Fitting a nanobody to a greasy patch with a charged rim

The site on this EthD domain-containing protein from Talaromyces posed two chemical problems at once. Nonpolar side chains from its strands and a neighbouring helix formed a greasy patch, while arginines and glutamates lay close together beside it. A binder had to cover the first without stranding the charges of the second.

The target sequence: MPIQGLIIAYRKPGLSPAEFQTHYENNHVPILQRLAGDDFFLSHQRFYLSRGDGVPTPATIVLGGDQDFDYDALTIVTFKDKEHMDRFNAKTGSPEARQEIEADEERFVDRSKLKIVLFGDVKETVNEKV

The starting binder, a nanobody of 126 residues: QVQLVESGGGLVQAGGSLRLSCAVSGRIDVTYSIGWFRQAPGKEREFVATIRLRDDSTLYADSVKGRFTISRDTAKNMVFLQMNSLKIEDTALYYCAVRSDGGHFNTDPRTGYYYWGQGTQVTVSS

In silico complex, binder last:
Amino acid sequence: MPIQGLIIAYRKPGLSPAEFQTHYENNHVPILQRLAGDDFFLSHQRFYLSRGDGVPTPATIVLGGDQDFDYDALTIVTFKDKEHMDRFNAKTGSPEARQEIEADEERFVDRSKLKIVLFGDVKETVNEKV
Amino acid sequence: QVQLVESGGGLVQAGGSLRLSCAVSGRIDVTYSIGWFRQAPGKEREFVATIRLRDDSTLYADSVKGRFTISRDTAKNMVFLQMNSLKIEDTALYYCAVRSDGGHFNTDPRTGYYYWGQGTQVTVSS
Repeated sequence: MPIQGLIIAYRKPGLSPAEFQTHYENNHVPILQRLAGDDFFLSHQRFYLSRGDGVPTPATIVLGGDQDFDYDALTIVTFKDKEHMDRFNAKTGSPEARQEIEADEERFVDRSKLKIVLFGDVKETVNEKV
Repeated sequence: QVQLVESGGGLVQAGGSLRLSCAVSGRIDVTYSIGWFRQAPGKEREFVATIRLRDDSTLYADSVKGRFTISRDTAKNMVFLQMNSLKIEDTALYYCAVRSDGGHFNTDPRTGYYYWGQGTQVTVSS
């Protein structure tokens, strides 16, 4: 049974949203891919807030206030099962792997605000006409 | 790097008390937990207690619940294990260790420890 989780990430103070996104895409994900090898997530899907042109660069909010959307990325991850997740954790949990991952997080993430949670049931309705 | 130094071990009579200290140095933030483990001669290392630095929440092994208390001094980066009502079977080498909370979805706070101290010996006599 797949295991899915959510990572909520906040950009390091001093970075722009674009700098945060560029680092996540070009530096951090490749580090995780290399360290995890064949045990990398089945999926690591990054959602960046749509933002306007203003200064500061606000999120494009449909409903809610700025404080409700103060993060910079939501990442949905998928493991095949608990065994897959355990292998991933073993490969990325060595002292050497942790040092490299955490050092890179310090370059673009405010780690004091980082949040991670597992989903329970995941339900989907698709429009089969499209 | 994170460094861990345990102290406070020694010889104590059954029913007595002892307080272990773990001095933690290096880069440490709220995303870590500090745990205590122990290993008796000829046995596997076992989990004793852990404290999460984000909110000071704790977890104890069933064998020590009600007798041991883990706590910390945030100003000094010190973690303590207060051991009361000691039993002969508590005799072991006690280690403190660092866990990265979440460790890419490791949800079991008893696992995922990757920096270890040298250990401090606790010997409980009758």

Residues are numbered sequentially along each chain, without antibody numbering. All structures and effects on binding described here were computed, and none was measured.

In the starting model, the binder's CDR3 loop set Phe105 against the greasy patch, while its CDR1 loop faced the target's Glu102, Glu106 and Arg111. Each round mutated the running best, initially this design.

Round 1 put arginine in place of Tyr32 in CDR1 and methionine in place of Ser100 in CDR3. Predicted affinity fell sharply relative to the running best. Both original residues had hydrogen-bonded to the target's Glu102, and the tyrosine had also leaned against it. The variant had no reliable docked structure, so its contacts could not be read. Methionine lacks serine's hydroxyl and needs more room, but this pair alone could not show which mutation mattered.

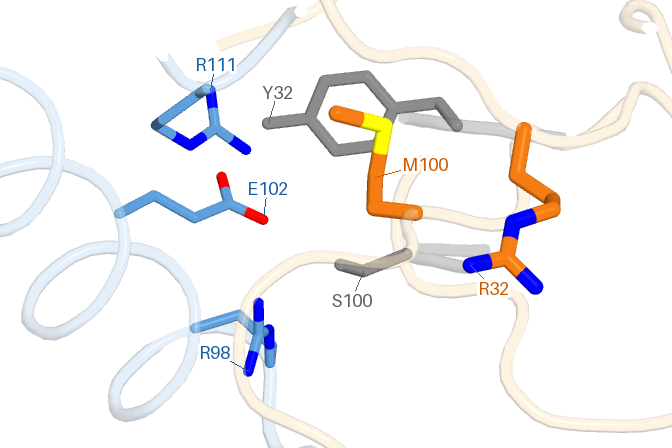
Methionine in place of Ser100 and arginine in place of Tyr32 near the target's Arg98, Glu102 and Arg111, with old side chains gray, new ones orange and target residues blue. Only one of the repeated predictions is pictured each time, with dashes for its possible hydrogen bonds; the text counts only contacts that most of the models share.

Round 2 tried threonine in place of both Arg27 in CDR1 and Phe105 in CDR3. Next to the running best, this variant was predicted to bind far worse. The arginine had formed a salt bridge with the target's Glu106, and the phenyl ring had nestled among the target's Ile7, Phe41, Val77, Phe79, Met85 and Ile116. No dependable binding mode emerged. A small polar threonine could plausibly replace neither the charge nor the broad nonpolar surface.

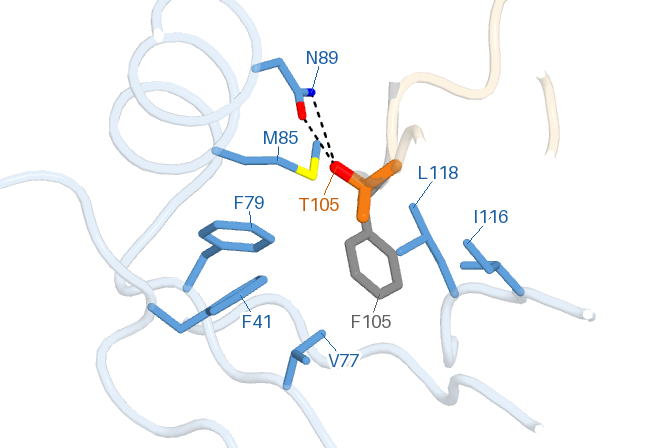
Threonine in place of Phe105, with the target's Phe41, Val77, Phe79, Met85 and Ile116.

Round 3 combined histidine in place of Arg27 with arginine in place of Tyr32. This binder performed like the running best in the prediction and was not kept. His27 only grazed the target's Glu106, while Arg32 made a salt bridge with its Glu102 but came close to the like charge of its Arg111. Gains and losses may have cancelled. Since both positions tolerated change here, suspicion for the earlier drops shifted toward the binder's Met100 and Thr105.

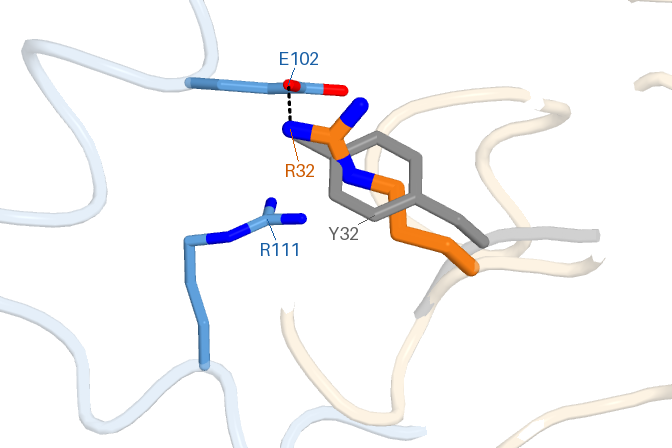
Arginine in place of Tyr32, beside the target's Glu102 and Arg111.

After round 4 put leucine in place of His104 in CDR3, the binder was expected to bind as before. The histidine had rested on the target's Arg98, and the leucine rested on its Asn89 instead. One modest contact had apparently been traded for another, and the histidine stayed.

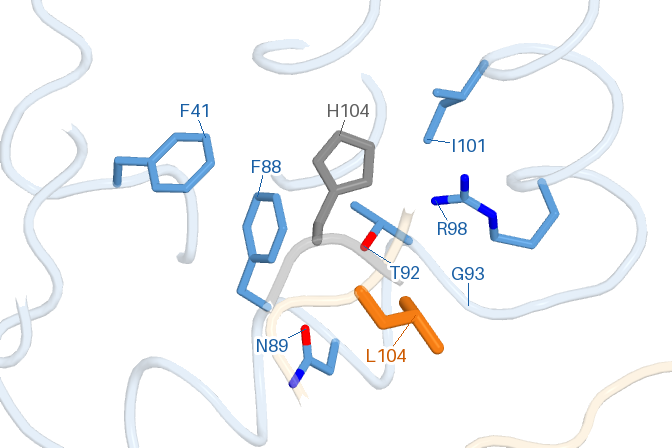
Leucine in place of His104, with the target's Phe88, Asn89 and Arg98.

Round 5 placed leucine at Gly103 and proline at Asn106, both in CDR3. Modelled binding moved steeply downward from the running best. The glycine had only brushed the target's Thr92 and Arg98, and the asparagine its Asn89, so little direct contact was at stake. The variant could not be placed with confidence. Added bulk or proline's rigid backbone may have distorted the loop around the binder's Phe105.

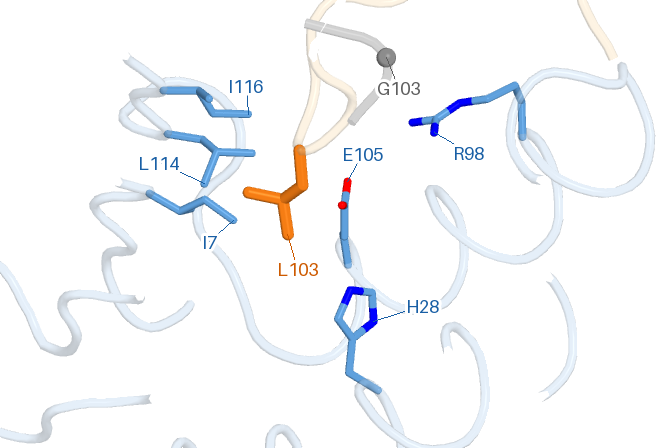
Leucine in place of Gly103, with the variant laid onto the earlier design's pose near the target's Ile7, Arg98, Glu105 and Ile116.

Round 6 tested leucine in place of Tyr114 in the binder's CDR3. Predicted affinity increased, and this became the running best. The tyrosine had lain against the target's Pro95 and Arg98 and hydrogen-bonded to its Glu102. Leucine kept the packing and gave up the hydrogen bond. A compact aliphatic group seemed to suit the proline ring and the arginine's carbon stem better than a phenol did.

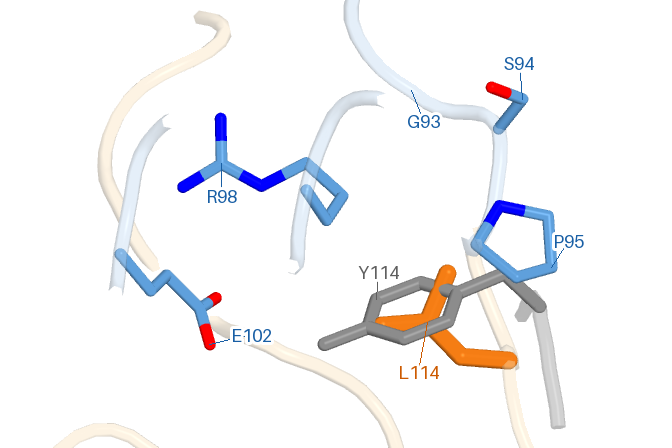
Leucine in place of the binder's Tyr114, with the target's Pro95, Arg98 and Glu102.

Round 7 put glycine in place of Asp101 and alanine in place of Tyr115, both in CDR3. Next to the running best, the variant was predicted to bind better, and both mutations were carried forward. The aspartate had made no lasting contact, whereas the backbone of Gly101 hydrogen-bonded to the target's Arg98. The tyrosine by then only skimmed the target's Pro95, and alanine made no stable contact. The binder's Gly103 also gained a backbone hydrogen bond to the target's Glu105. A more flexible, less acidic loop may have settled closer to the helix, though neither mutation was tested alone.

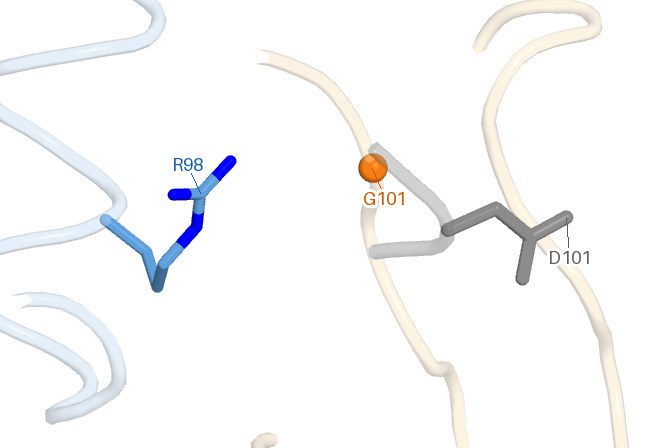
Glycine in place of Asp101, beside the target's Arg98.

Round 8 tried leucine in place of Phe105. This binder was computed to underperform the running best by a wide margin. The phenylalanine had covered the greasy patch while its backbone hydrogen-bonded to the target's Asn89, and without it no trustworthy complex formed. As a lone mutation, this suggested that being hydrophobic was not enough, and that the patch needed the ring's size and flat shape.

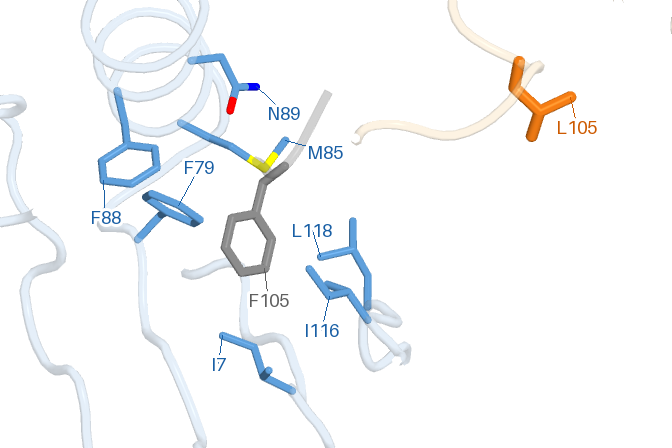
Leucine in place of Phe105, with the variant laid onto the earlier design's pose among the target's Ile7, Phe79, Met85, Phe88 and Ile116.

After round 9 put serine in place of Asp29 and isoleucine in place of Val30 in CDR1, the binder was expected to bind much more loosely. The aspartate had sat near the like charge of the target's Glu106 but formed a salt bridge with its Arg111, which serine hardly reached. Isoleucine met the target's Ser112 just as valine had. In CDR3, Ser100 lost its hydrogen bond to the target's Glu102, and the Gly103 backbone lost those to the target's Arg98 and Glu105. The salt bridge may have helped position both loops, although it was not removed on its own.

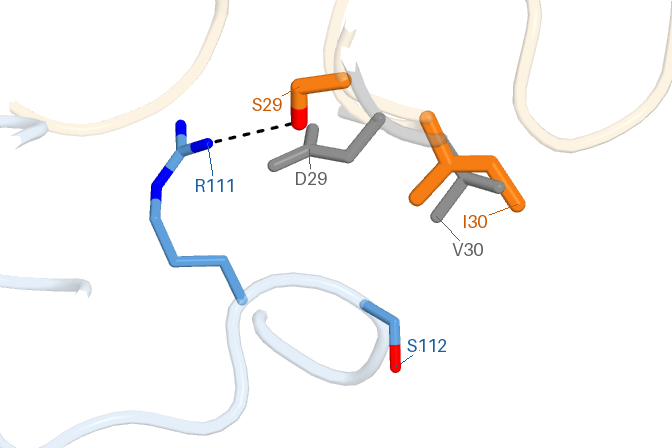
Serine in place of Asp29 and isoleucine in place of Val30, with the target's Arg111 and Ser112.

Round 10 introduced aspartate in place of Asn106. Modelled binding moved far downward from the running best. The asparagine had made only glancing contact with the target's Asn89, and the aspartate's backbone actually gained a hydrogen bond there. However, the binder's Gly103 again let go of the target's Arg98 and Glu105. Asn106 may have mattered mainly for the loop's shape, which would also fit the result with proline.

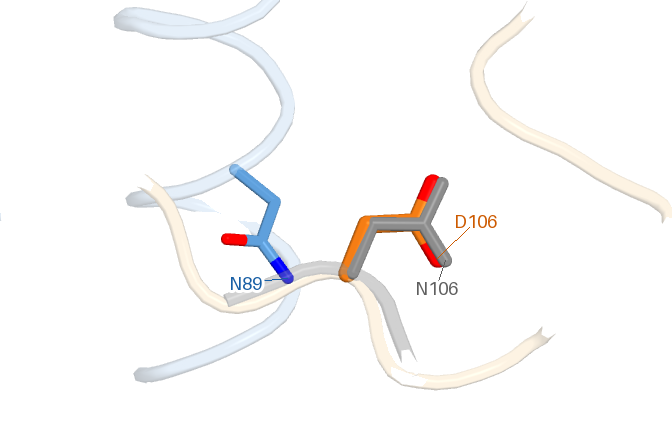
Aspartate in place of Asn106, beside the target's Asn89.

Round 11 put arginine in place of Ser100 and tyrosine back in place of the binder's Leu114. Predicted affinity decreased greatly. Serine's hydrogen bond to the target's Glu102 gave way to salt bridges with both Glu102 and Glu105, but the new arginine also pressed against the target's Arg98 and approached its Arg111. The tyrosine touched Arg98 without leucine's contact to the target's Pro95. Repulsion and crowding may have outweighed the salt bridges, though undoing an earlier gain could also have contributed.

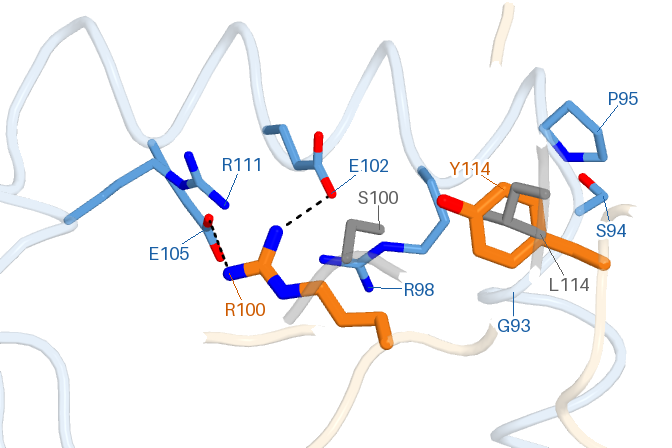
Arginine in place of Ser100 and tyrosine in place of the binder's Leu114, with the target's Pro95, Arg98, Glu102, Glu105 and Arg111.

Round 12 paired asparagine in place of Val30 with threonine in place of His104. The variant was predicted to bind about as well as the running best and was set aside. Asn30 kept valine's contact with the target's Ser112 and added a hydrogen bond to its backbone, while the binder's Arg54 in CDR2 lost one there. Thr104 only grazed the target's Arg98, where histidine had packed, and the binder's Gly101 lost its bond to that arginine. Both mutated positions appeared fairly forgiving.

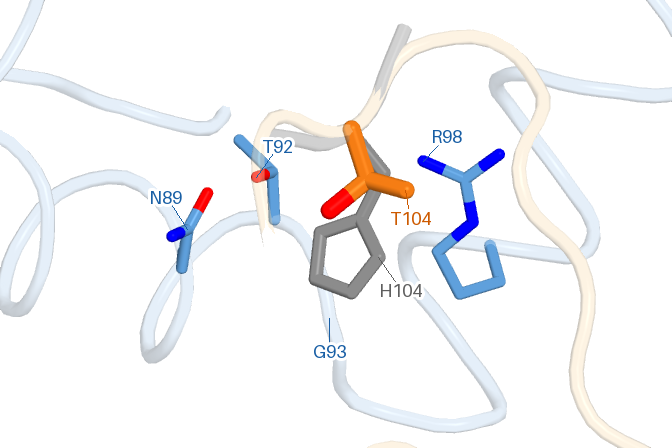
Threonine in place of His104, near the target's Asn89, Thr92 and Arg98.

Round 13 tried lysine in place of Gly101 and tyrosine in place of Phe105. In the prediction, this binder fell far short of the running best. Lysine lay against the target's Ile116 and lacked glycine's backbone bond to its Arg98. Tyrosine stayed on the greasy patch, losing the target's Ile7 and gaining its Phe88. The loop made new contacts elsewhere, including a backbone bond from Gly102 to the target's Glu102, but Gly103 lost its bonds to the target's Arg98 and Glu105. Either a charged group or a hydroxyl among nonpolar residues could have been costly.

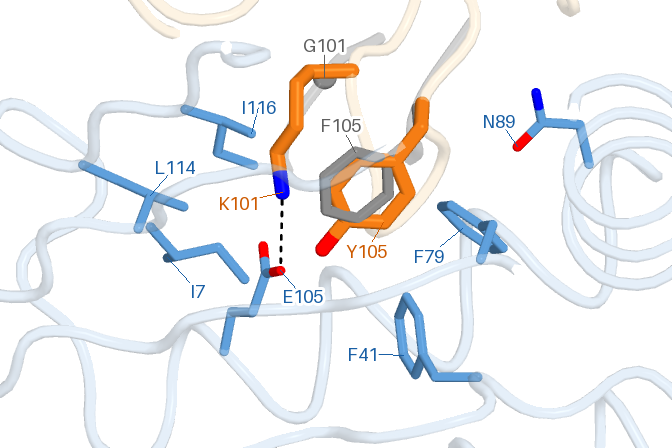
Tyrosine in place of Phe105 and lysine in place of Gly101, with the target's Ile7, Phe41, Phe79, Glu105 and Ile116.

After round 14 put asparagine in place of Tyr32 and valine in place of Gly103, the binder was expected to bind tighter, and it became the running best with both mutations. Asn32 made no persistent contact, and the binder gave up the hydrogen bonds from Tyr32 and Ser100 to the target's Glu102. Valine preserved glycine's backbone bonds to the target's Arg98 and Glu105 while adding packing against the target's Ile7, Leu114 and Ile116. That extra nonpolar contact offered a plausible explanation, but valine was not tested alone. The leucine tried here earlier was larger and had come with a proline in a different version of the loop.

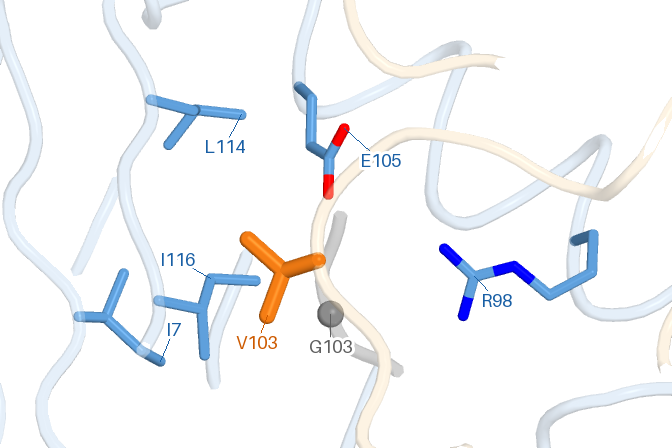
Valine in place of Gly103, with the target's Ile7, Arg98, Glu105, Leu114 and Ile116.

Round 15 put asparagine in place of Thr31 in CDR1 and histidine in place of the binder's Leu114. Modelled binding moved sharply downward from the running best. Threonine had both packed against and hydrogen-bonded to the target's Arg111, whereas asparagine only bonded to its backbone. Histidine kept the target's Arg98 but lost its Pro95, and a hydrogen bond to Arg98 passed from the binder's Gly101 to Ser100. The lost packing at either position may have been responsible.

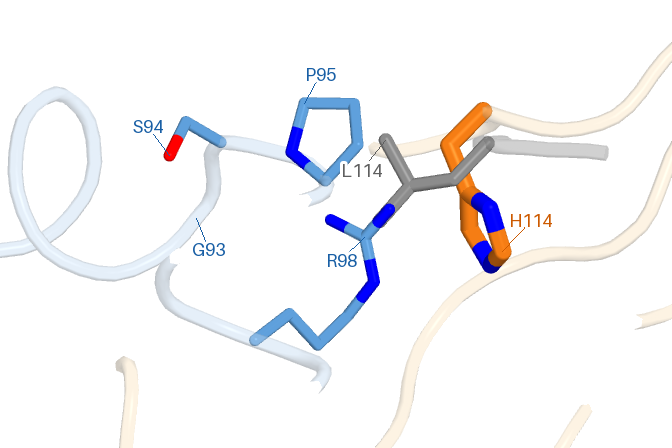
Histidine in place of the binder's Leu114, with the target's Pro95 and Arg98.

Round 16 tested proline in place of Gly102 in CDR3. Predicted affinity dropped far below that of the running best. The glycine had passed lightly by the target's Arg98, Glu102, Glu105, Arg111, Leu114 and Ile116, while proline brushed only Ile116. Next door, the binder's Val103 lost its contact with the target's Ile7 and its backbone bonds to the target's Arg98 and Glu105. Proline probably could not adopt the backbone shape that held the valine in position.

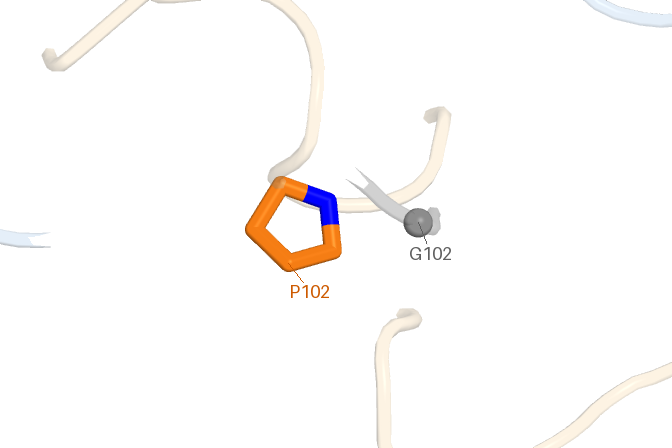
Proline in place of Gly102, with the old binder laid onto the new pose and no target residue close enough to be drawn.

The best design overall came from round 14 and carried Asn32, Gly101, Val103, Leu114 and Ala115. It was predicted to bind far better than the start, with a confidently modelled interface.

The final sequence: QVQLVESGGGLVQAGGSLRLSCAVSGRIDVTNSIGWFRQAPGKEREFVATIRLRDDSTLYADSVKGRFTISRDTAKNMVFLQMNSLKIEDTALYYCAVRSGGVHFNTDPRTGYLAWGQGTQVTVSS

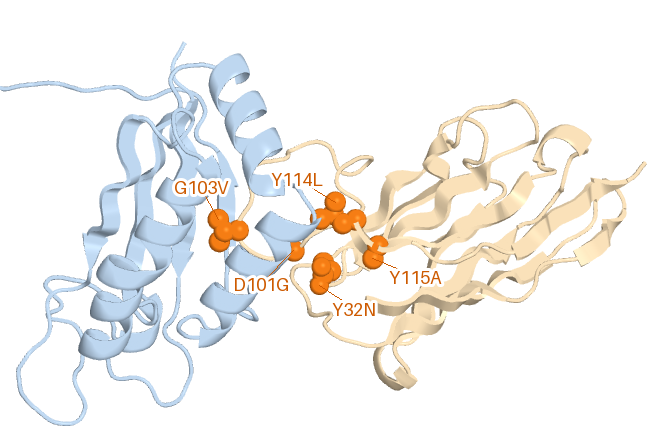
The whole final complex, with the target pale blue, the binder pale orange and the side chains that differ from the start as orange spheres.

For this target, the predictions favored a nonpolar core supplied by the binder's CDR3: phenylalanine at 105 on the greasy patch, valine at 103 beside it, and leucine at 114 against the target's Pro95 and Arg98. At the charged rim they favored backbone hydrogen bonds to the target's Arg98 and Glu105, from a loop with small Ser100, flexible Gly101 and Gly102, and neutral Asn106. In CDR1 they supported keeping Asp29 and Thr31 against the target's Arg111, while binder positions 27, 32 and 104 allowed more variety.

The predictions disfavored shrinking the binder's Phe105, putting proline at 102 or adding a negative charge at 106. Less certainly, because the mutations came in pairs, they argued against long side chains at 100 and 101 and a hydroxyl on the ring at 105. New salt bridges brought no predicted gain when they also placed a positive charge beside the target's arginines.